The binder covers a patch of strands and adjoining loops on its target, a DUF934 domain-containing protein from Ferrovum. It is a 74-residue minibinder with three helices. All structures and binding outcomes here are computed predictions, and none has been measured.

Target sequence: MREVVVNRLREVVVNRHIVPDTWVRFSPDQSEEGGDRLYRLEEWQEVRAQAREGRVGLWVETDQDPEALRPHLAEVALIAIHIGSFTDGRGHSLGRLLREVYGYQGEIRAVGDVFQDTVNDLERCGFNGFLPRPGETPANLLRGLGLFSEAYQISVERPEPLFRRRLSHGSGG

Starting design: DILKYIERYFKTIKSIFKENKDLFTKEELDSLKKQFRKLKREFKKNKDNSEKVKEIYKEIQKFYRKAVKILEER

Computed backbone of the complex, before any changes:
């Protein structure tokens, strides 16, 4: 019971904001119609005539044939690319192809081996969604994108006057 | 748009209460719903105030995580 609840209540980074993850992996055993449903391409192809409520997302591996995705781009709101290892650059190539060549305007989400050090390069390759790997946090992903954490951390951890901050920048630091 | 993300938190929290009602004690649920209504009133009142909206965003995230933690401990 707790595992099912926890899996549904995680947070992700989308468009540089922390938001609830609304996407539920499709399962024949637990299929409830409605809401945001995440399918493998072959699963979607089998049920697309039946899908009626909520948004549709695709979950793909880094070796996914991108031409097979092309007919579905107008109907899917999310493409989640599973990065099994951060050293596998094929996910970056797929994201760039979808965004820059196919003009896909939906969310491109990195899932799997996604952590603070990986998100900047992924974003440069067209990704705008990030599910932290186990043990990682959405806040750390924002830090990897170079966002807002400095102001937040200064106000919480290190409340310094603004003029001291200016001196730090002027001294090269 | 931060406004749409705040609305997503509200929608998700409402679903948490509906789908997991039996996992909260009555006292927990009453307290959480009271705080939820307060945050919703503050959001409606301050939609045009960008500073207040940023504060509400942080507050709704904190509230969300509190509710999730209660469920994780069940």

Each mutant carries binder replacements made on the current lead, the best design so far, which at first is the starting design.

## Mutant 1

Problem: Binder V68, in helix 3, rests against target L9. Does V68->L raise, lower or preserve binding?

Solution: It lowers predicted binding and is discarded. Leucine still meets target L9, so its extra bulk may simply fit less well.

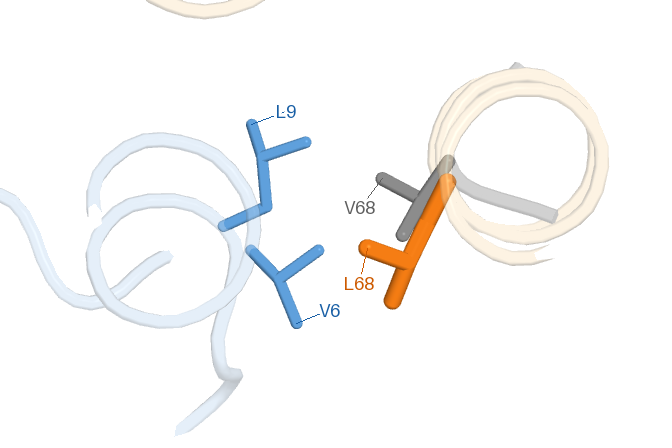
V68->L beside target V6 and L9, with the old side chain gray, the new one orange and target residues blue. These views use one predicted model apiece and draw its polar contacts as dashes; some don't hold up in repeat predictions, and the text doesn't count them.

## Mutant 2

Problem: Binder I2 has no stable contact, V68 meets target L9, and binder L71 grazes target R2, V5 and L9. What is the verdict on I2->N + V68->E + L71->R?

Solution: Predicted to be detrimental, so the lead stands. The binder repositions, its N2 hydrogen-bonding to target H17 and its E68 and R71 meeting target L9. Charges may suit that nonpolar leucine poorly, though no replacement is isolated.

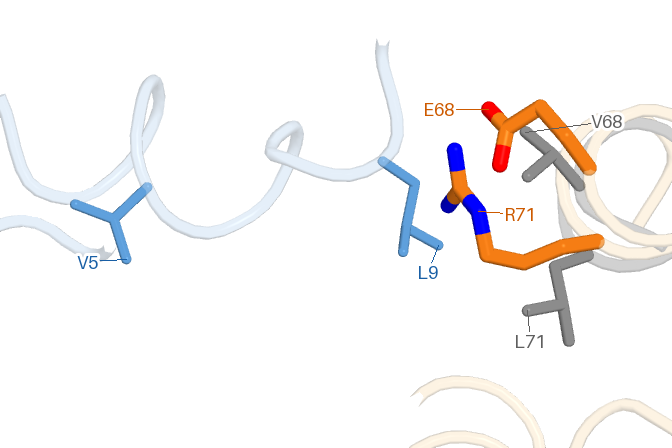
L71->R + V68->E with target V5 and L9.

## Mutant 3

Problem: Binder L23, in helix 1, makes no lasting target contact. Is L23->A likely to harm binding?

Solution: No, it is predicted to be neutral, and is not kept. Alanine makes no lasting contact either, suggesting that this position contributes little.

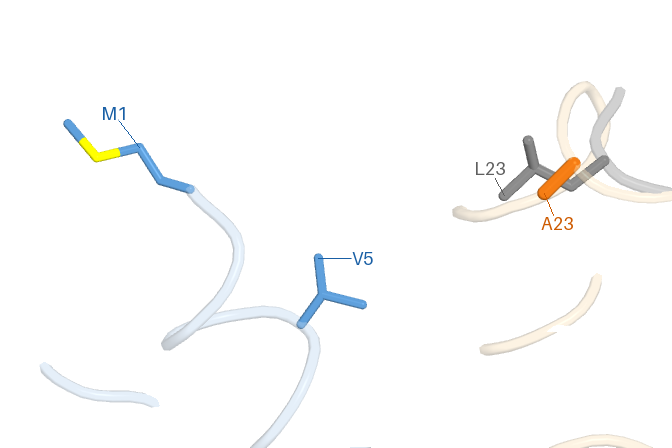
L23->A with target M1 and V5.

## Mutant 4

Problem: Binder Y64, in helix 3, hydrogen-bonds to the backbone of target L9 and lies against target E11 and P20. Is the Y64->G mutant a stronger binder?

Solution: No, it is predicted to be far weaker and is dropped. It cannot be placed reliably on the target. Glycine removes both ring and hydroxyl, and may also loosen the helix.

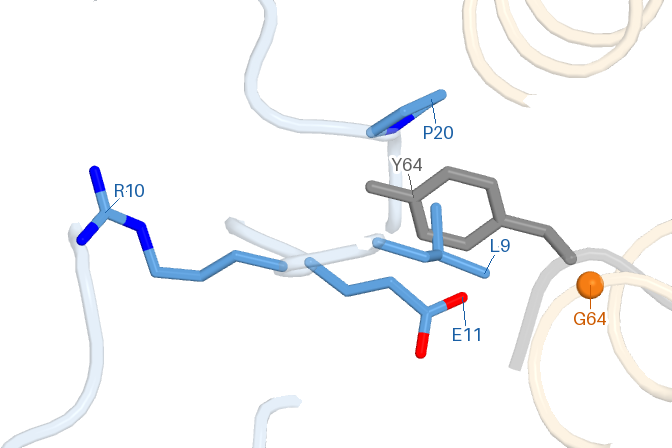
Y64->G with target L9, R10, E11 and P20.

## Mutant 5

Problem: Binder Y9, in helix 1, covers target I18, V19 and P20, hydrogen-bonding to target E11 and the I18 backbone. Binder K58 has no regular partner, while Y64 touches target L9, E11 and P20. Does Y9->N + K58->F + Y64->H bind more tightly or loosely than the current lead?

Solution: Far more loosely, by prediction, so the lead stays. No dependable bound arrangement emerges. Shrinking two interface tyrosines is the likely cause, but the effects cannot be separated.

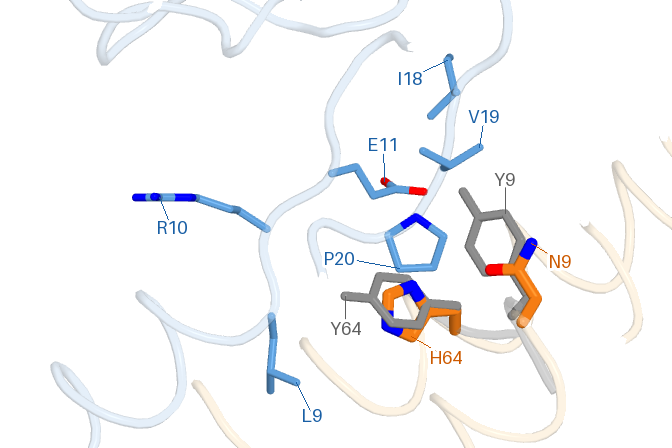
Y9->N + Y64->H, overlaid on the earlier design's pose, with target L9 to E11 and I18 to P20.

## Mutant 6

Problem: Binder V68 leans on target L9. Does V68->A raise, lower or preserve binding?

Solution: It lowers modelled binding and is rejected. Alanine still reaches target L9, but binder Y5 loses its hydrogen bond to target N15, binder Y9 its bond to the target I18 backbone, and binder Y57 its contact with target H17. With leucine also worse, valine's size seems to seat the binder better.

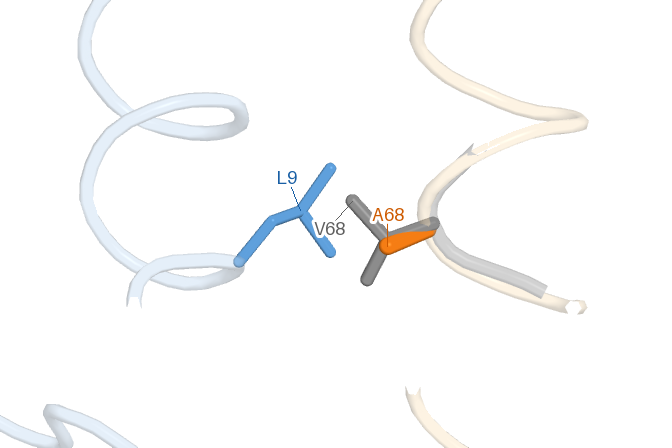
V68->A with target L9.

## Mutant 7

Problem: Binder E73, at the end of helix 3, only brushes target R2. What is the verdict on E73->K?

Solution: Neutral in the prediction, leaving the lead unchanged. Lysine finds no consistent partner, so charge probably matters little here.

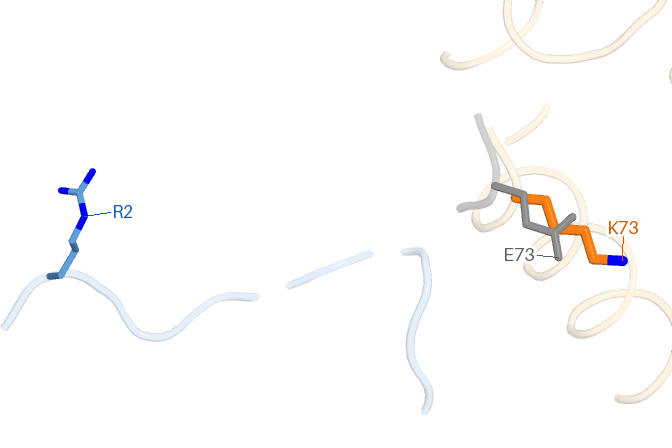
E73->K with target R2.

## Mutant 8

Problem: Binder R8 touches target P20 and T22, near the positive target R55. Binder Y57 contacts target H17 and hydrogen-bonds to the target I18 backbone, and binder R65 forms a salt bridge with target E11. Is R8->K + Y57->E + R65->Q likely to be harmful?

Solution: No, it is computed to be neutral, and is not adopted. Binder K8 keeps arginine's contacts and charge. Binder E57 and Q65 hydrogen-bond to target H17 and E11 respectively, and binder I2 now meets target H17. These contacts may offset those lost.

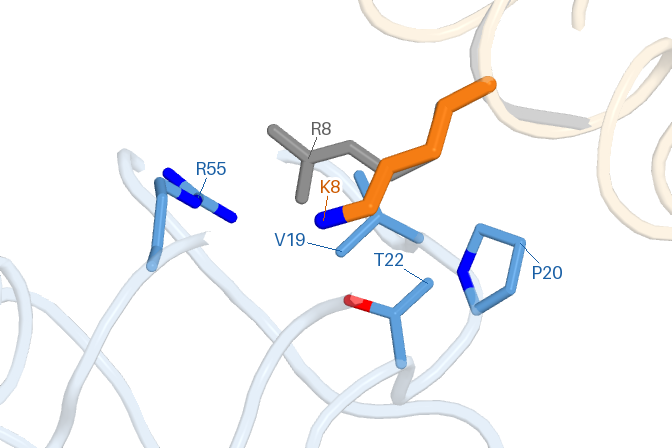
R8->K with target V19, P20, T22 and R55.

## Mutant 9

Problem: Binder R8 meets target P20 and T22, binder Y9 hydrogen-bonds to target E11 and I18, and binder E19 skims target R8. Is the R8->Q + Y9->F + E19->F mutant a stronger binder?

Solution: No, it is modelled as much weaker and is set aside. Its placement is too uncertain to assign contacts. Phenylalanine lacks tyrosine's hydrogen-bonding hydroxyl, a plausible cause, though the other replacements may contribute.

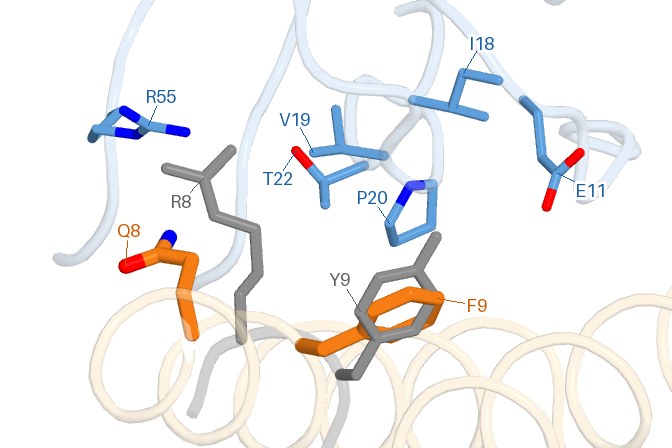
Y9->F + R8->Q with target E11, I18 to P20, T22 and R55.

## Mutant 10

Problem: Binder R8, in helix 1, lies over target P20 and T22, close to target R55. Is the R8->A mutant a tighter or looser binder than the current lead?

Solution: Tighter, by prediction, and it becomes the current lead. Alanine keeps only the target P20 contact and probably relieves repulsion from target R55. Glutamine also removed the charge, but its companion replacements may have masked any benefit.

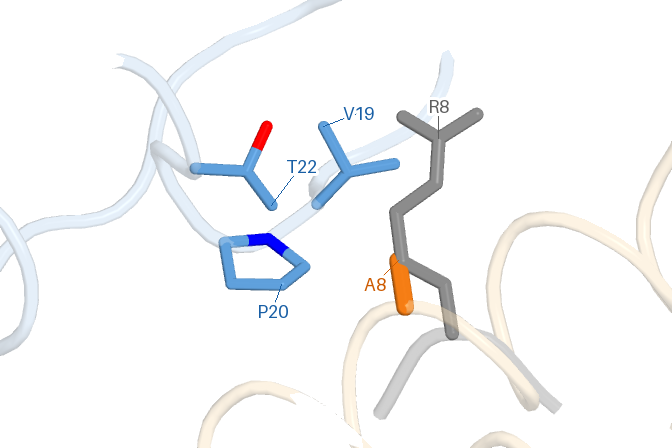
R8->A with target V19, P20 and T22.

## Mutant 11

Problem: Binder Y64 now hydrogen-bonds to the target backbone at R8 and R10 and presses against target L9 and E11. Does Y64->E raise, lower or preserve binding?

Solution: It sharply lowers predicted binding and is discarded. No trustworthy complex results. Losing the ring and putting a negative charge near target E11 probably both hurt.

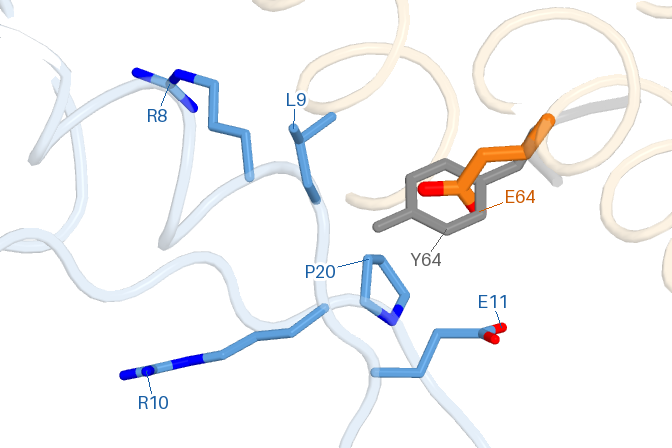
Y64->E, overlaid on the earlier design's pose, with target R8 to E11 and P20.

## Mutant 12

Problem: Binder D1 grazes target N15. Binder I16 sits against target L9, which binder L71 touches lightly. What is the verdict on D1->P + I16->E + L71->F?

Solution: Predicted to be strongly detrimental, so the lead holds. Binder P1 has no stable contact, while E16 forms a salt bridge with target R8 and meets target L9. Binder F71 contacts target V5 and L9, its backbone hydrogen-bonding to target R2. Binder N20 and E72 reach target V5 and V6 respectively, but binder Y64 loses its bond to target R10. The contacts do not readily explain so large a drop, though a charge against target L9 may be costly.

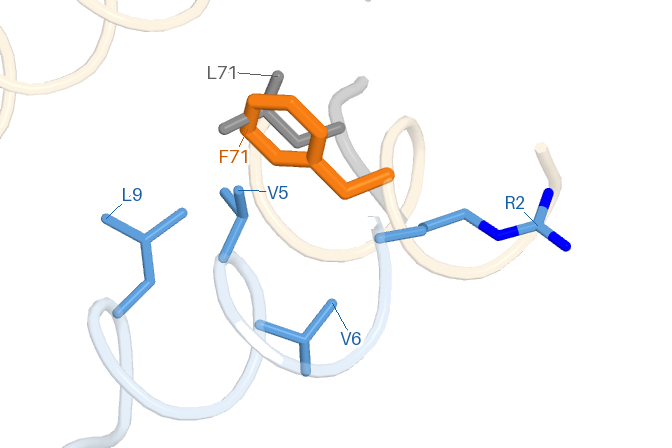
L71->F with target R2, V5, V6 and L9.

## Mutant 13

Problem: Binder D1 brushes target N15, binder S15 in helix 1 touches target R8, and binder E42 in helix 2 has no lasting contact. Is D1->S + S15->L + E42->L likely to be harmful?

Solution: No, it is predicted to be beneficial, and all three enter the current lead. Binder S1 and L42 make no stable contacts, while L15 and now T12 lie against target R8. Leucine may cover that arginine's hydrocarbon stem better, but no single replacement can be credited.

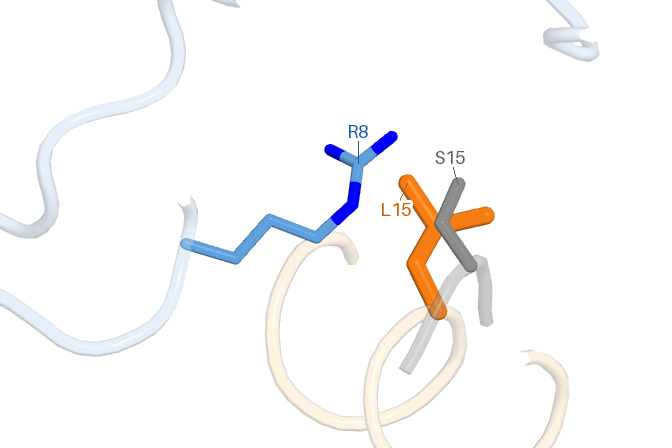
S15->L with target R8.

## Mutant 14

Problem: Binder Y64 bonds to the target backbone at R8 and R10 and rests on target E11. Is the Y64->W mutant a stronger binder?

Solution: No, it is expected to be weaker and is not kept. Tryptophan spreads over target L9, R10, E11 and P20 without those hydrogen bonds, and binder T12, I16 and E19 stop resting against target R8. A larger ring apparently cannot substitute for tyrosine's hydroxyl and shape.

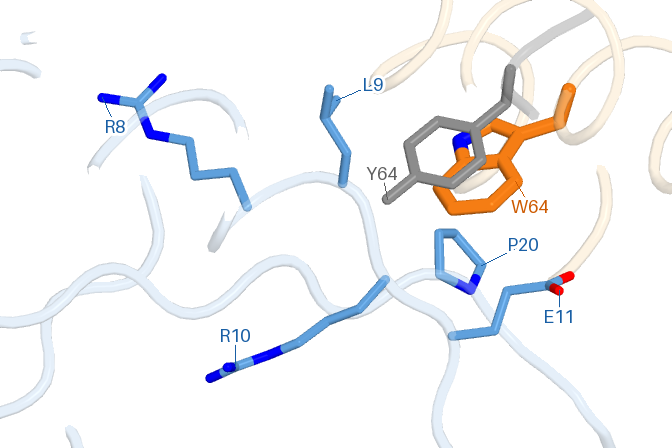
Y64->W with target R8 to E11 and P20.

## Mutant 15

Problem: Binder L15 lies against target R8. Is the L15->K mutant a tighter or looser binder than the current lead?

Solution: Looser in the model, so it is dropped. Binder K15 has no steady partner, and T12, I16 and E19 lose their packing against target R8. The binder resettles, its K58 forming a salt bridge with target E150, its Y64 bonding to the target L9 backbone and its L71 meeting target V5. Repulsion between lysine and target R8 is a plausible cause.

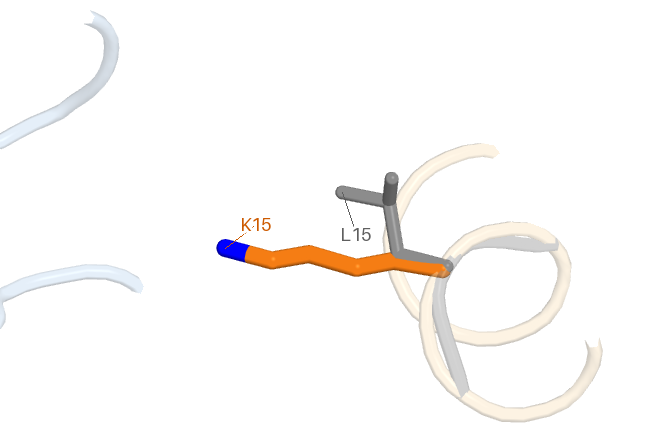
L15->K, with the old binder overlaid on the new pose.

## The resulting design

The overall best carries D1->S + R8->A + S15->L + E42->L. It has a confidently modelled interface and is predicted to bind far better than the start.

Final sequence: SILKYIEAYFKTIKLIFKENKDLFTKEELDSLKKQFRKLKRLFKKNKDNSEKVKEIYKEIQKFYRKAVKILEER

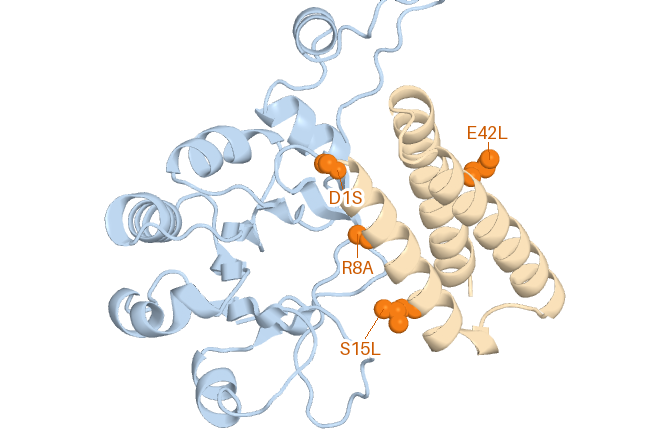
The final complex, with the target pale blue, the binder pale orange and side chains differing from the start as orange spheres.

The predictions favor an interface carried by helices 1 and 3, with tyrosine at binder position 64 bonding to the target's loop backbone. Tyrosine also seems preferred at binder position 9, over target E11, V19 and P20, though it is replaced only in combinations. Binder Y5, Y57, Q61 and R65 add contacts along the target strands, with positions 57 and 65 tolerating a combined polar change.

They also favor valine at binder position 68 against target L9, small uncharged alanine at binder position 8, and leucine at binder position 15, which joins binder T12, I16 and E19 around target R8. They argue against replacing either key tyrosine, resizing binder V68, placing positive charge at binder positions 8 or 15 and, less certainly, setting charged side chains against target L9.